Reading a Nanobody Interface with a SiaC Family Protein

The target is a SiaC family regulatory phosphoprotein domain-containing protein from Cytophagales, possibly just one domain of it. Its site combines loops with neighboring helices.

Target sequence: MTQSFVSYPGPAYPQVAIDLNASNFTLQGDSFMLLADEFYGQLTQKLRTLLNSPQLKPPLHCHFDLDYYDTKSFKCIYNILSMLQGSGKKIEVHWKIHFQDYASLETAIDLQGDFPGLNFVFD

Starting nanobody: QVQLVESGGGLVQAGGSLRLSCAASGRTFSIEVSGWFRQAPGKERESVAAILVNGGYTHYADSVKGRFTISRDNSKNTVYLQMNSLKPEDTAVYYCAALVVDPDNIWNFEDYWGQGTQVTVSS

The two are predicted to dock like this:
């Protein structure tokens, strides 16, 4: 199986990187595309495939390195976190925080509380 | 509850310019993101440009960078696409779209789309 790829799907889409050998997933940049359901739906299926790979070496490191995300993107990401927790695999979630922004910090704390089965690391 | 109406399409010679407008109307709405898409005959719909209502951050498809500019007039609830140095491959139906959110409940959002306006670039 090909072990990594990088995707740049269009304007206001974050970059996707998956590296099976490193057990690593990264979502980076801005997310305010107007077709969020389509993008995050496809991403969810790629992540399900990754989680079911016998070559995966837990923990899976999921980096959400986002500068900006709109309301719909956030809901889509929230659903991805729910799917990751429901997998029963060891997952480490690296969540980018903008420490001078109280809303960013509050969101990170709320996500940690909502997903106790995921191991959050704040960056 | 929100209606988007495009205008400004038409026939133009290669190298020319057009300005598309997308006026939003409705009883109650909070637009978070606006954007332009296009679809040429026999091709998949593609994202052209997106703009955040607050902050004015923009992203563009690589094929239009430097030629197209998305902008917004908040006082008129109108988003624009200035298209310069037009090429025959820009020929498409152009659609505007918007993400409308409830500022008091982030789980309450909806995408709206216009009916489209034809842009034809002759050689």
């Amino acid at each position: 199986m090909t072990q990594s790829f990088v995707s740049y799907p269009g304007p206001a889409y974050p970059q996707v990187a998956i590296d099976l050998n490193a057990s690593n997933f990264t979502l980076q940049g801005d997310s305010f595309m107007l077709l969020a359901d389509e993008f995050y739906g496809q991403l969810t299926q790629k992540l399900r495939t990754l989680l079911n790979s016998p070559q995966l070496k837990p923990p899976l490191h999921c980096h959400f390195d986002l500068d900006y995300y709109d309301t719909k993107s956030f809901k889509c990401i929230y659903n991805i976190l729910s799917m990751l927790q429901g997998s029963g695999k060891k997952i480490e979630v690296h969540w980018k925080i903008h420490f001078q922004d109280y809303a960013s910090l509050e969101t990170a704390i709320d996500l940690q509380g909502d997903f106790p089965g995921l191991n959050f690391v704040f960056d | 509850q929100v209606q988007l109406v495009e205008s400004g399409g038409g026939l133009v010679q290669a190298g020319g310019s057009l300005r598309l407008s997308c006026a939003a109307s409705g009883r109650t709405f909070s637009i978070e993101v606006s954007g332009w898409f296009r679809q040429a005959p026999g091709k998949e719909r593609e994202s052209v440009a997106a703009i955040l209502v607050n902050g004015g951050y923009t992203h563009y498809a690589d094929s239009v960078k430097g030629r197209f500019t998305i902008s917004r007039d908040n006082s008129k609830n109108t988003v624009y696409l200035q298209m310069n140095s037009l090429k025959p491959e820009d020929t498409a139906v152009y659609y505007c779209a918007a993400l409308v959110v409830d500022p008091d409940n982030i789980w309450n959002f909806e995408d709206y789309w216009g009916q489209g306006t034809q842009v034809t670039v002759s050689s």

Numbering runs sequentially along each chain rather than following an antibody scheme. The site includes the target's nonpolar F32, L34 and Y68, acidic D70, and helical T71, K72 and K75. All structures and binding effects here are computed estimates that still need experimental confirmation.

Each mutation is in the binder, and each mutant is compared with the incumbent, the best design so far.

The first mutant changes I to G at position 51 and L to H at position 99. Binder I51 grazes target F32, while L99 rests against target D70 and K72. Which way does predicted binding move? Sharply downward. No reliable pose emerges, so contacts cannot explain the loss.

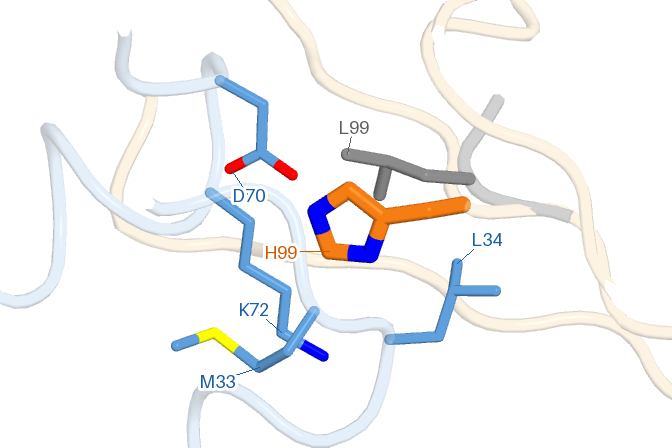
L to H at position 99, laid onto the earlier pose near target M33, L34, D70 and K72, with the old side chain gray, the new one orange and target residues blue. In every panel, a dashed line is a polar contact in that particular model; the discussion ignores those that don't recur across predictions.

Next come I to L at position 106 and D to A at position 111. Binder I106 brushes target T71, and D111 forms a salt bridge with target K72. True or false: this mutant is predicted to bind less tightly. True, by a wide margin. Alanine cannot form a salt bridge, but without a trustworthy pose the cause stays open.

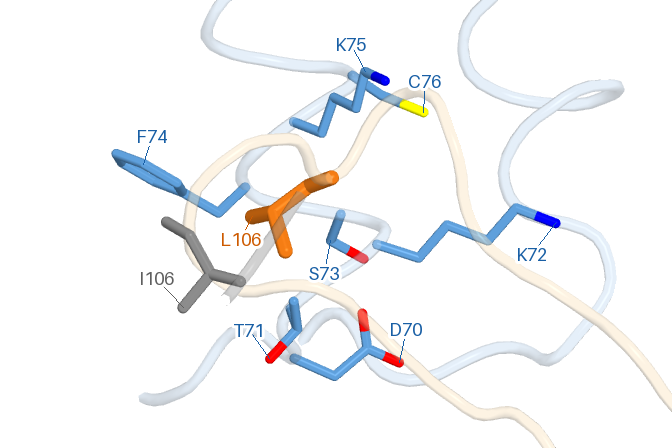
I to L at position 106, laid onto the earlier pose near target T71, K72 and K75.

Consider I to M at position 51 with F to L at position 109. Binder I51 skims target F32, and F109 lies against target T71, K72 and K75. Does the mutant retain less predicted affinity? Yes, it retains less. M51 still skims F32 and L109 loses K75, but these contacts do not establish which mutation is responsible.

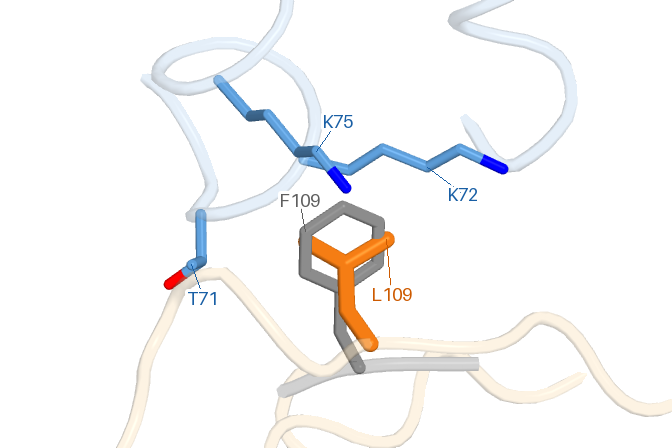
F to L at position 109, with target T71, K72 and K75.

Now take Y to V at position 57 and L to R at position 99. Binder Y57 hardly meets target F32, and L99 contacts target D70 and K72. In which direction does modelled binding change? Upward, and this pair becomes the incumbent. V57 settles against target F32 and Y68. R99 forms a salt bridge with D70, hydrogen-bonds to the backbone of target M33 and L34, and lies along L34 and K72. These gains plausibly outweigh the losses elsewhere, including binder D111's salt bridge.

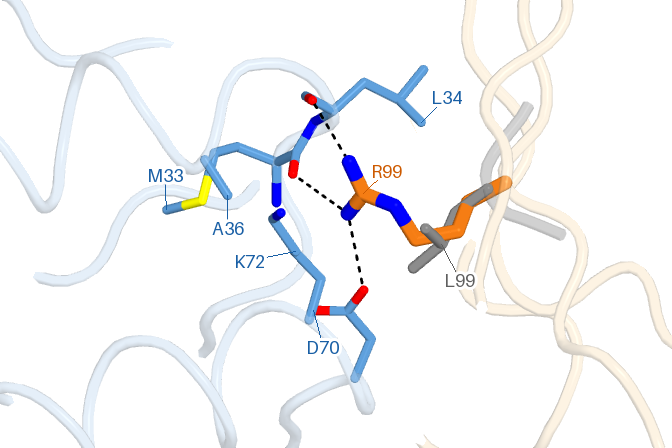
L to R at position 99, with target M33, L34, D70 and K72.

Another mutant has I to R at position 106 and F to T at position 109. Binder I106 grazes target T71, while F109 covers target T71, K72 and K75. True or false: it is expected to bind less tightly. False; it is predicted to bind more tightly, and both mutations are carried forward. R106 still only grazes T71, and T109 touches T71 alone, so the contacts do not explain the gain.

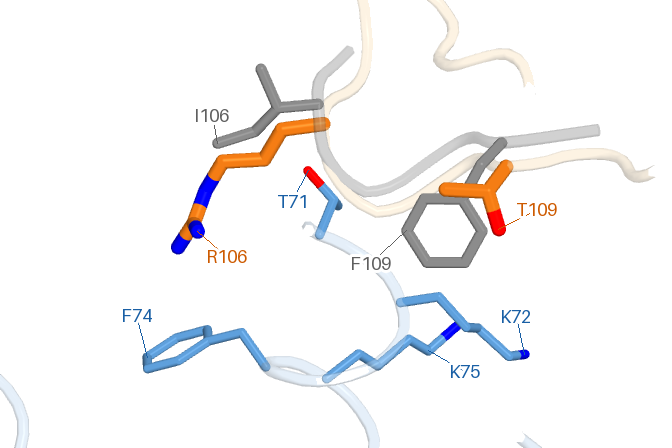
F to T at position 109 and I to R at position 106, with target T71, K72, F74 and K75.

Suppose I becomes L at position 51 and D becomes G at position 111. These binder residues lightly touch target F32 and L34, respectively. Is less affinity predicted? Yes, less. L51 keeps its light touch, G111 makes no lasting contact, and binder W113 leaves target L35. Glycine's flexibility may loosen CDR3, or leucine may fit the binder's fold less well.

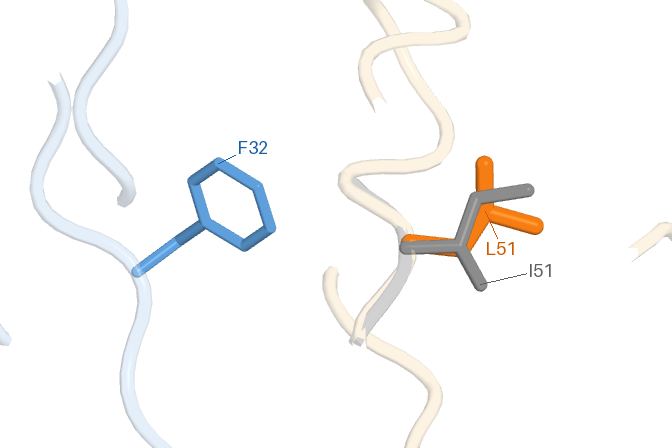
I to L at position 51, with target F32.

Take S to I at position 30, V to T at position 33 and V to I at position 57. Binder S30 has no steady contact, V33 meets target F32, L34 and D70, and V57 meets target F32 and Y68. Does predicted binding rise or fall? Neither, appreciably, so the incumbent stays. I30 stays uninvolved and I57 keeps both partners. T33 hydrogen-bonds to D70, perhaps offsetting its lost L34 contact and binder W113's departure from target L35.

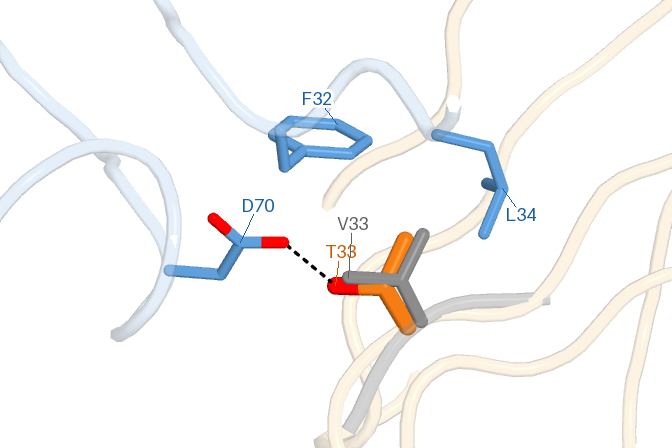
V to T at position 33, with target F32, L34 and D70.

Next are R to K at position 99 and T to S at position 109. Binder R99 engages target M33, L34, D70 and K72, and T109 rests on target T71. True or false: modelled binding is weaker. True, much weaker. K99 keeps the salt bridge but loses K72 and the hydrogen bond to L34's backbone. S109 leaves T71 and only brushes K72. Lysine probably cannot reproduce arginine's broad spread of hydrogen bond donors, though serine may share the blame.

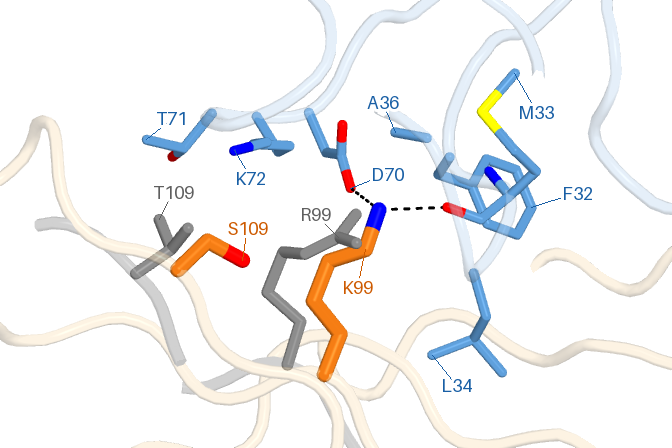
R to K at position 99 and T to S at position 109, with target M33, L34, D70, T71 and K72.

Consider S to I at position 30, N to D at position 105 and N to D at position 108. None of these binder residues steadily touches the target. Does the mutant retain less computed affinity? No, about the same, and it is not adopted. The replacements also stay out of contact, which probably explains the tolerance.

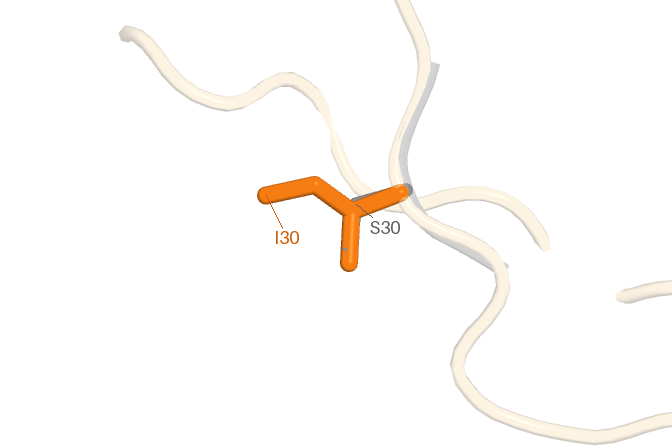
S to I at position 30, with no target residue close enough to draw.

Now pair V to I at position 57 with N to D at position 105. Binder V57 sits against target F32 and Y68, while N105 has no regular partner. Which way does predicted binding go? It stays roughly level, leaving the incumbent in place. D105 remains unengaged and I57 touches the same rings, suggesting that either branched side chain fits.

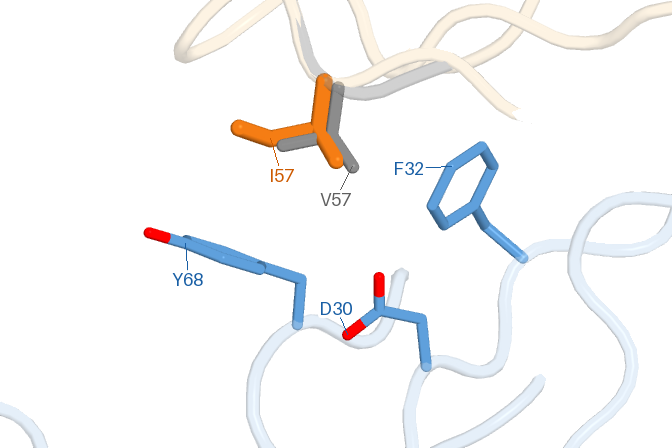
V to I at position 57, with target D30, F32 and Y68.

Take V to T at position 33, S to N at position 34 and G to A at position 55. Binder V33 contacts target F32, L34 and D70, while S34 and G55 have no steady partners. True or false: this mutant is predicted to bind less tightly. False; the prediction is tighter binding, and all three mutations join the incumbent. T33 keeps F32 and hydrogen-bonds to D70, N34 brushes L34, and A55 reaches target Y68. Since T33 previously appeared without a net gain, the new methyl against Y68 is an appealing but unproven explanation.

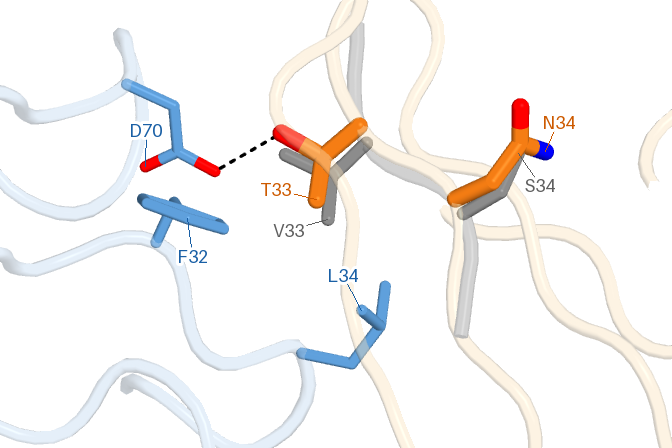
V to T at position 33 and S to N at position 34, with target F32, L34 and D70.

Next come E to F at position 32, V to L at position 57 and R to E at position 106. Binder E32 hydrogen-bonds to target T71, despite lying near the like-charged D70. V57 contacts target F32 and Y68, and R106 grazes T71. Is less affinity expected? Yes, far less. The binder adopts a different pose, with its new F32 on target P9 and both L57 and E106 disengaged. Losing the glutamate's hydrogen bonds may have removed an anchor.

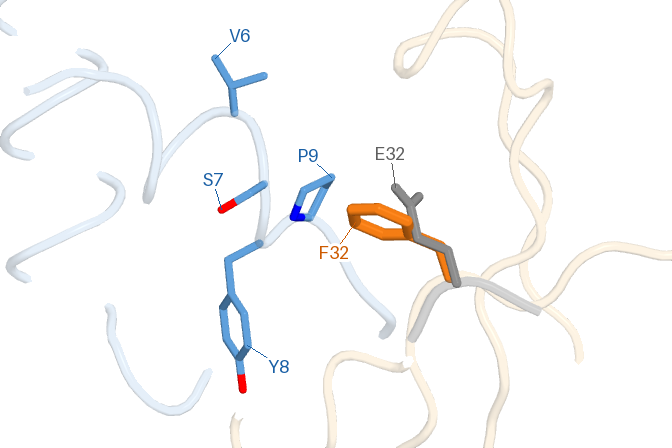
E to F at position 32, with the old binder laid onto the new pose near target V6, S7, Y8 and P9.

Consider E to R at position 32 and R to S at position 99. Binder E32 bonds to target T71, and R99 links target D70 with the M33 and L34 backbone. In which direction does computed binding move? Steeply downward. R32 finds no stable partner, even with acidic D70 available, and S99 merely hydrogen-bonds to target K72. Binder D111 regains its salt bridge, apparently too little to replace two polar networks.

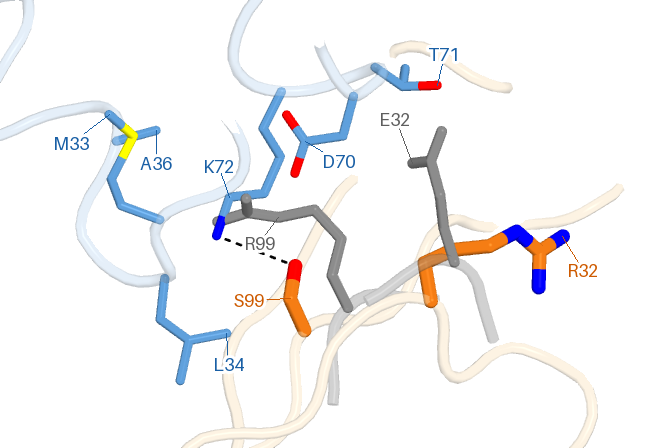
R to S at position 99 and E to R at position 32, with target M33, L34, D70, T71 and K72.

Now take I to D at position 51, L to Y at position 52 and V to T at position 57. Binder I51 skims target F32, L52 and V57 both meet target F32 and Y68, and L52 also reaches D70. True or false: predicted binding is weaker. True, greatly so. The pose shifts, D51 disengages, Y52 contacts target A12 and F32, and T57 keeps only F32. Both lose Y68, suggesting that this more polar CDR2 suits the aromatic patch poorly.

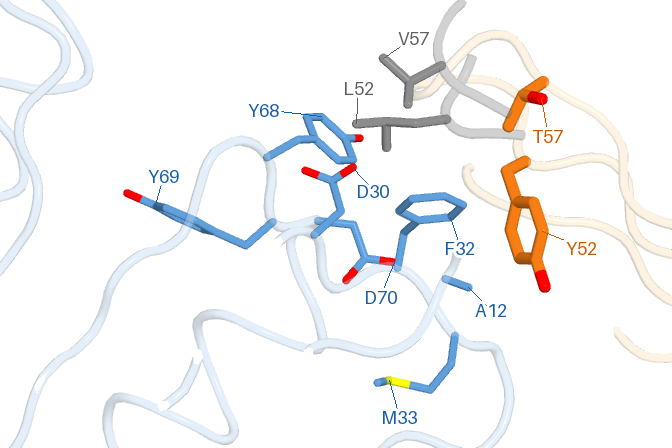
L to Y at position 52 and V to T at position 57, with target A12, F32, Y68 and D70.

Another mutant has T to V at position 33, G to N at position 35 and I to V at position 51. Binder T33 touches target F32 and hydrogen-bonds to D70, while G35 and I51 graze target L34 and F32, respectively. Does it retain less predicted affinity? No, about the same, and the incumbent stands. V33 touches F32 and D70 without the hydrogen bond, and N35 and V51 keep their light contacts. The bond thus looks dispensable, though binder D111 and W113 may compensate by moving onto L34.

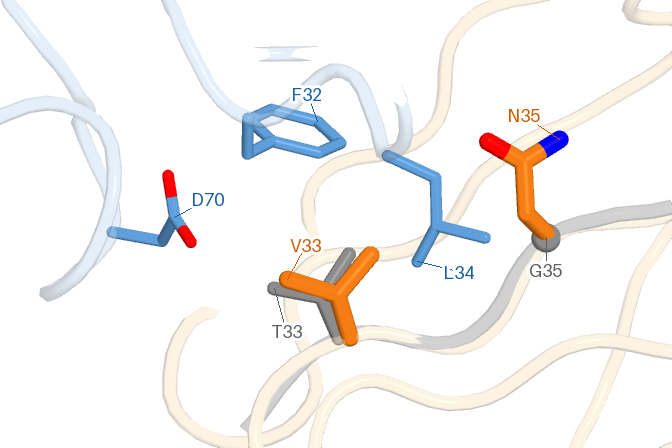
T to V at position 33 and G to N at position 35, with target F32, L34 and D70.

The best design carries T33, N34, A55, V57, R99, R106 and T109. It has a confidently modelled interface and is predicted to bind far better than the start.

Final nanobody: QVQLVESGGGLVQAGGSLRLSCAASGRTFSIETNGWFRQAPGKERESVAAILVNAGVTHYADSVKGRFTISRDNSKNTVYLQMNSLKPEDTAVYYCAARVVDPDNRWNTEDYWGQGTQVTVSS

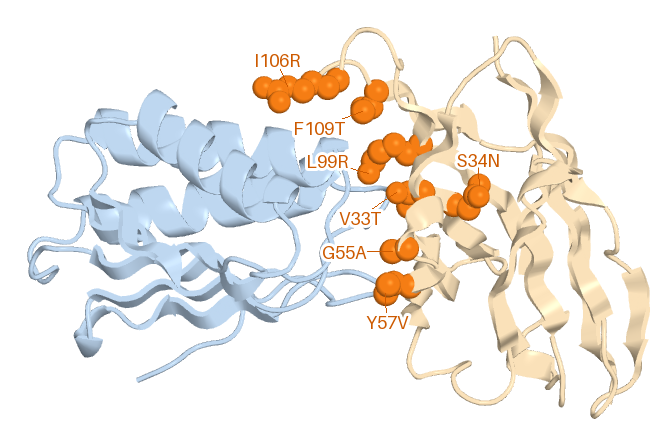
The whole final complex, with the target pale blue, the binder pale orange and side chains that differ from the start as orange spheres.

The predictions favor compact nonpolar side chains against target F32 and Y68: leucine at binder position 52, alanine at 55, and valine or isoleucine at 57. They favor arginine at 99, joining target D70 to the M33 and L34 backbone, with glutamate at 32 and threonine at 109 against target T71. Position 33 accepts threonine or valine. Binder H59 on target D30 and F32, F37 on target L34 and L35, and W107 on target F74, K75 and Y78 also carry the interface, but are never varied.

The predictions discourage replacing binder E32 or R99, even with lysine at 99, stripping the side chain at 111, or making CDR2 more polar. At 51, only valine substitutes without a predicted loss, hinting that beta-branching supports the fold. Because mutations always come in groups, each of these preferences remains an inference.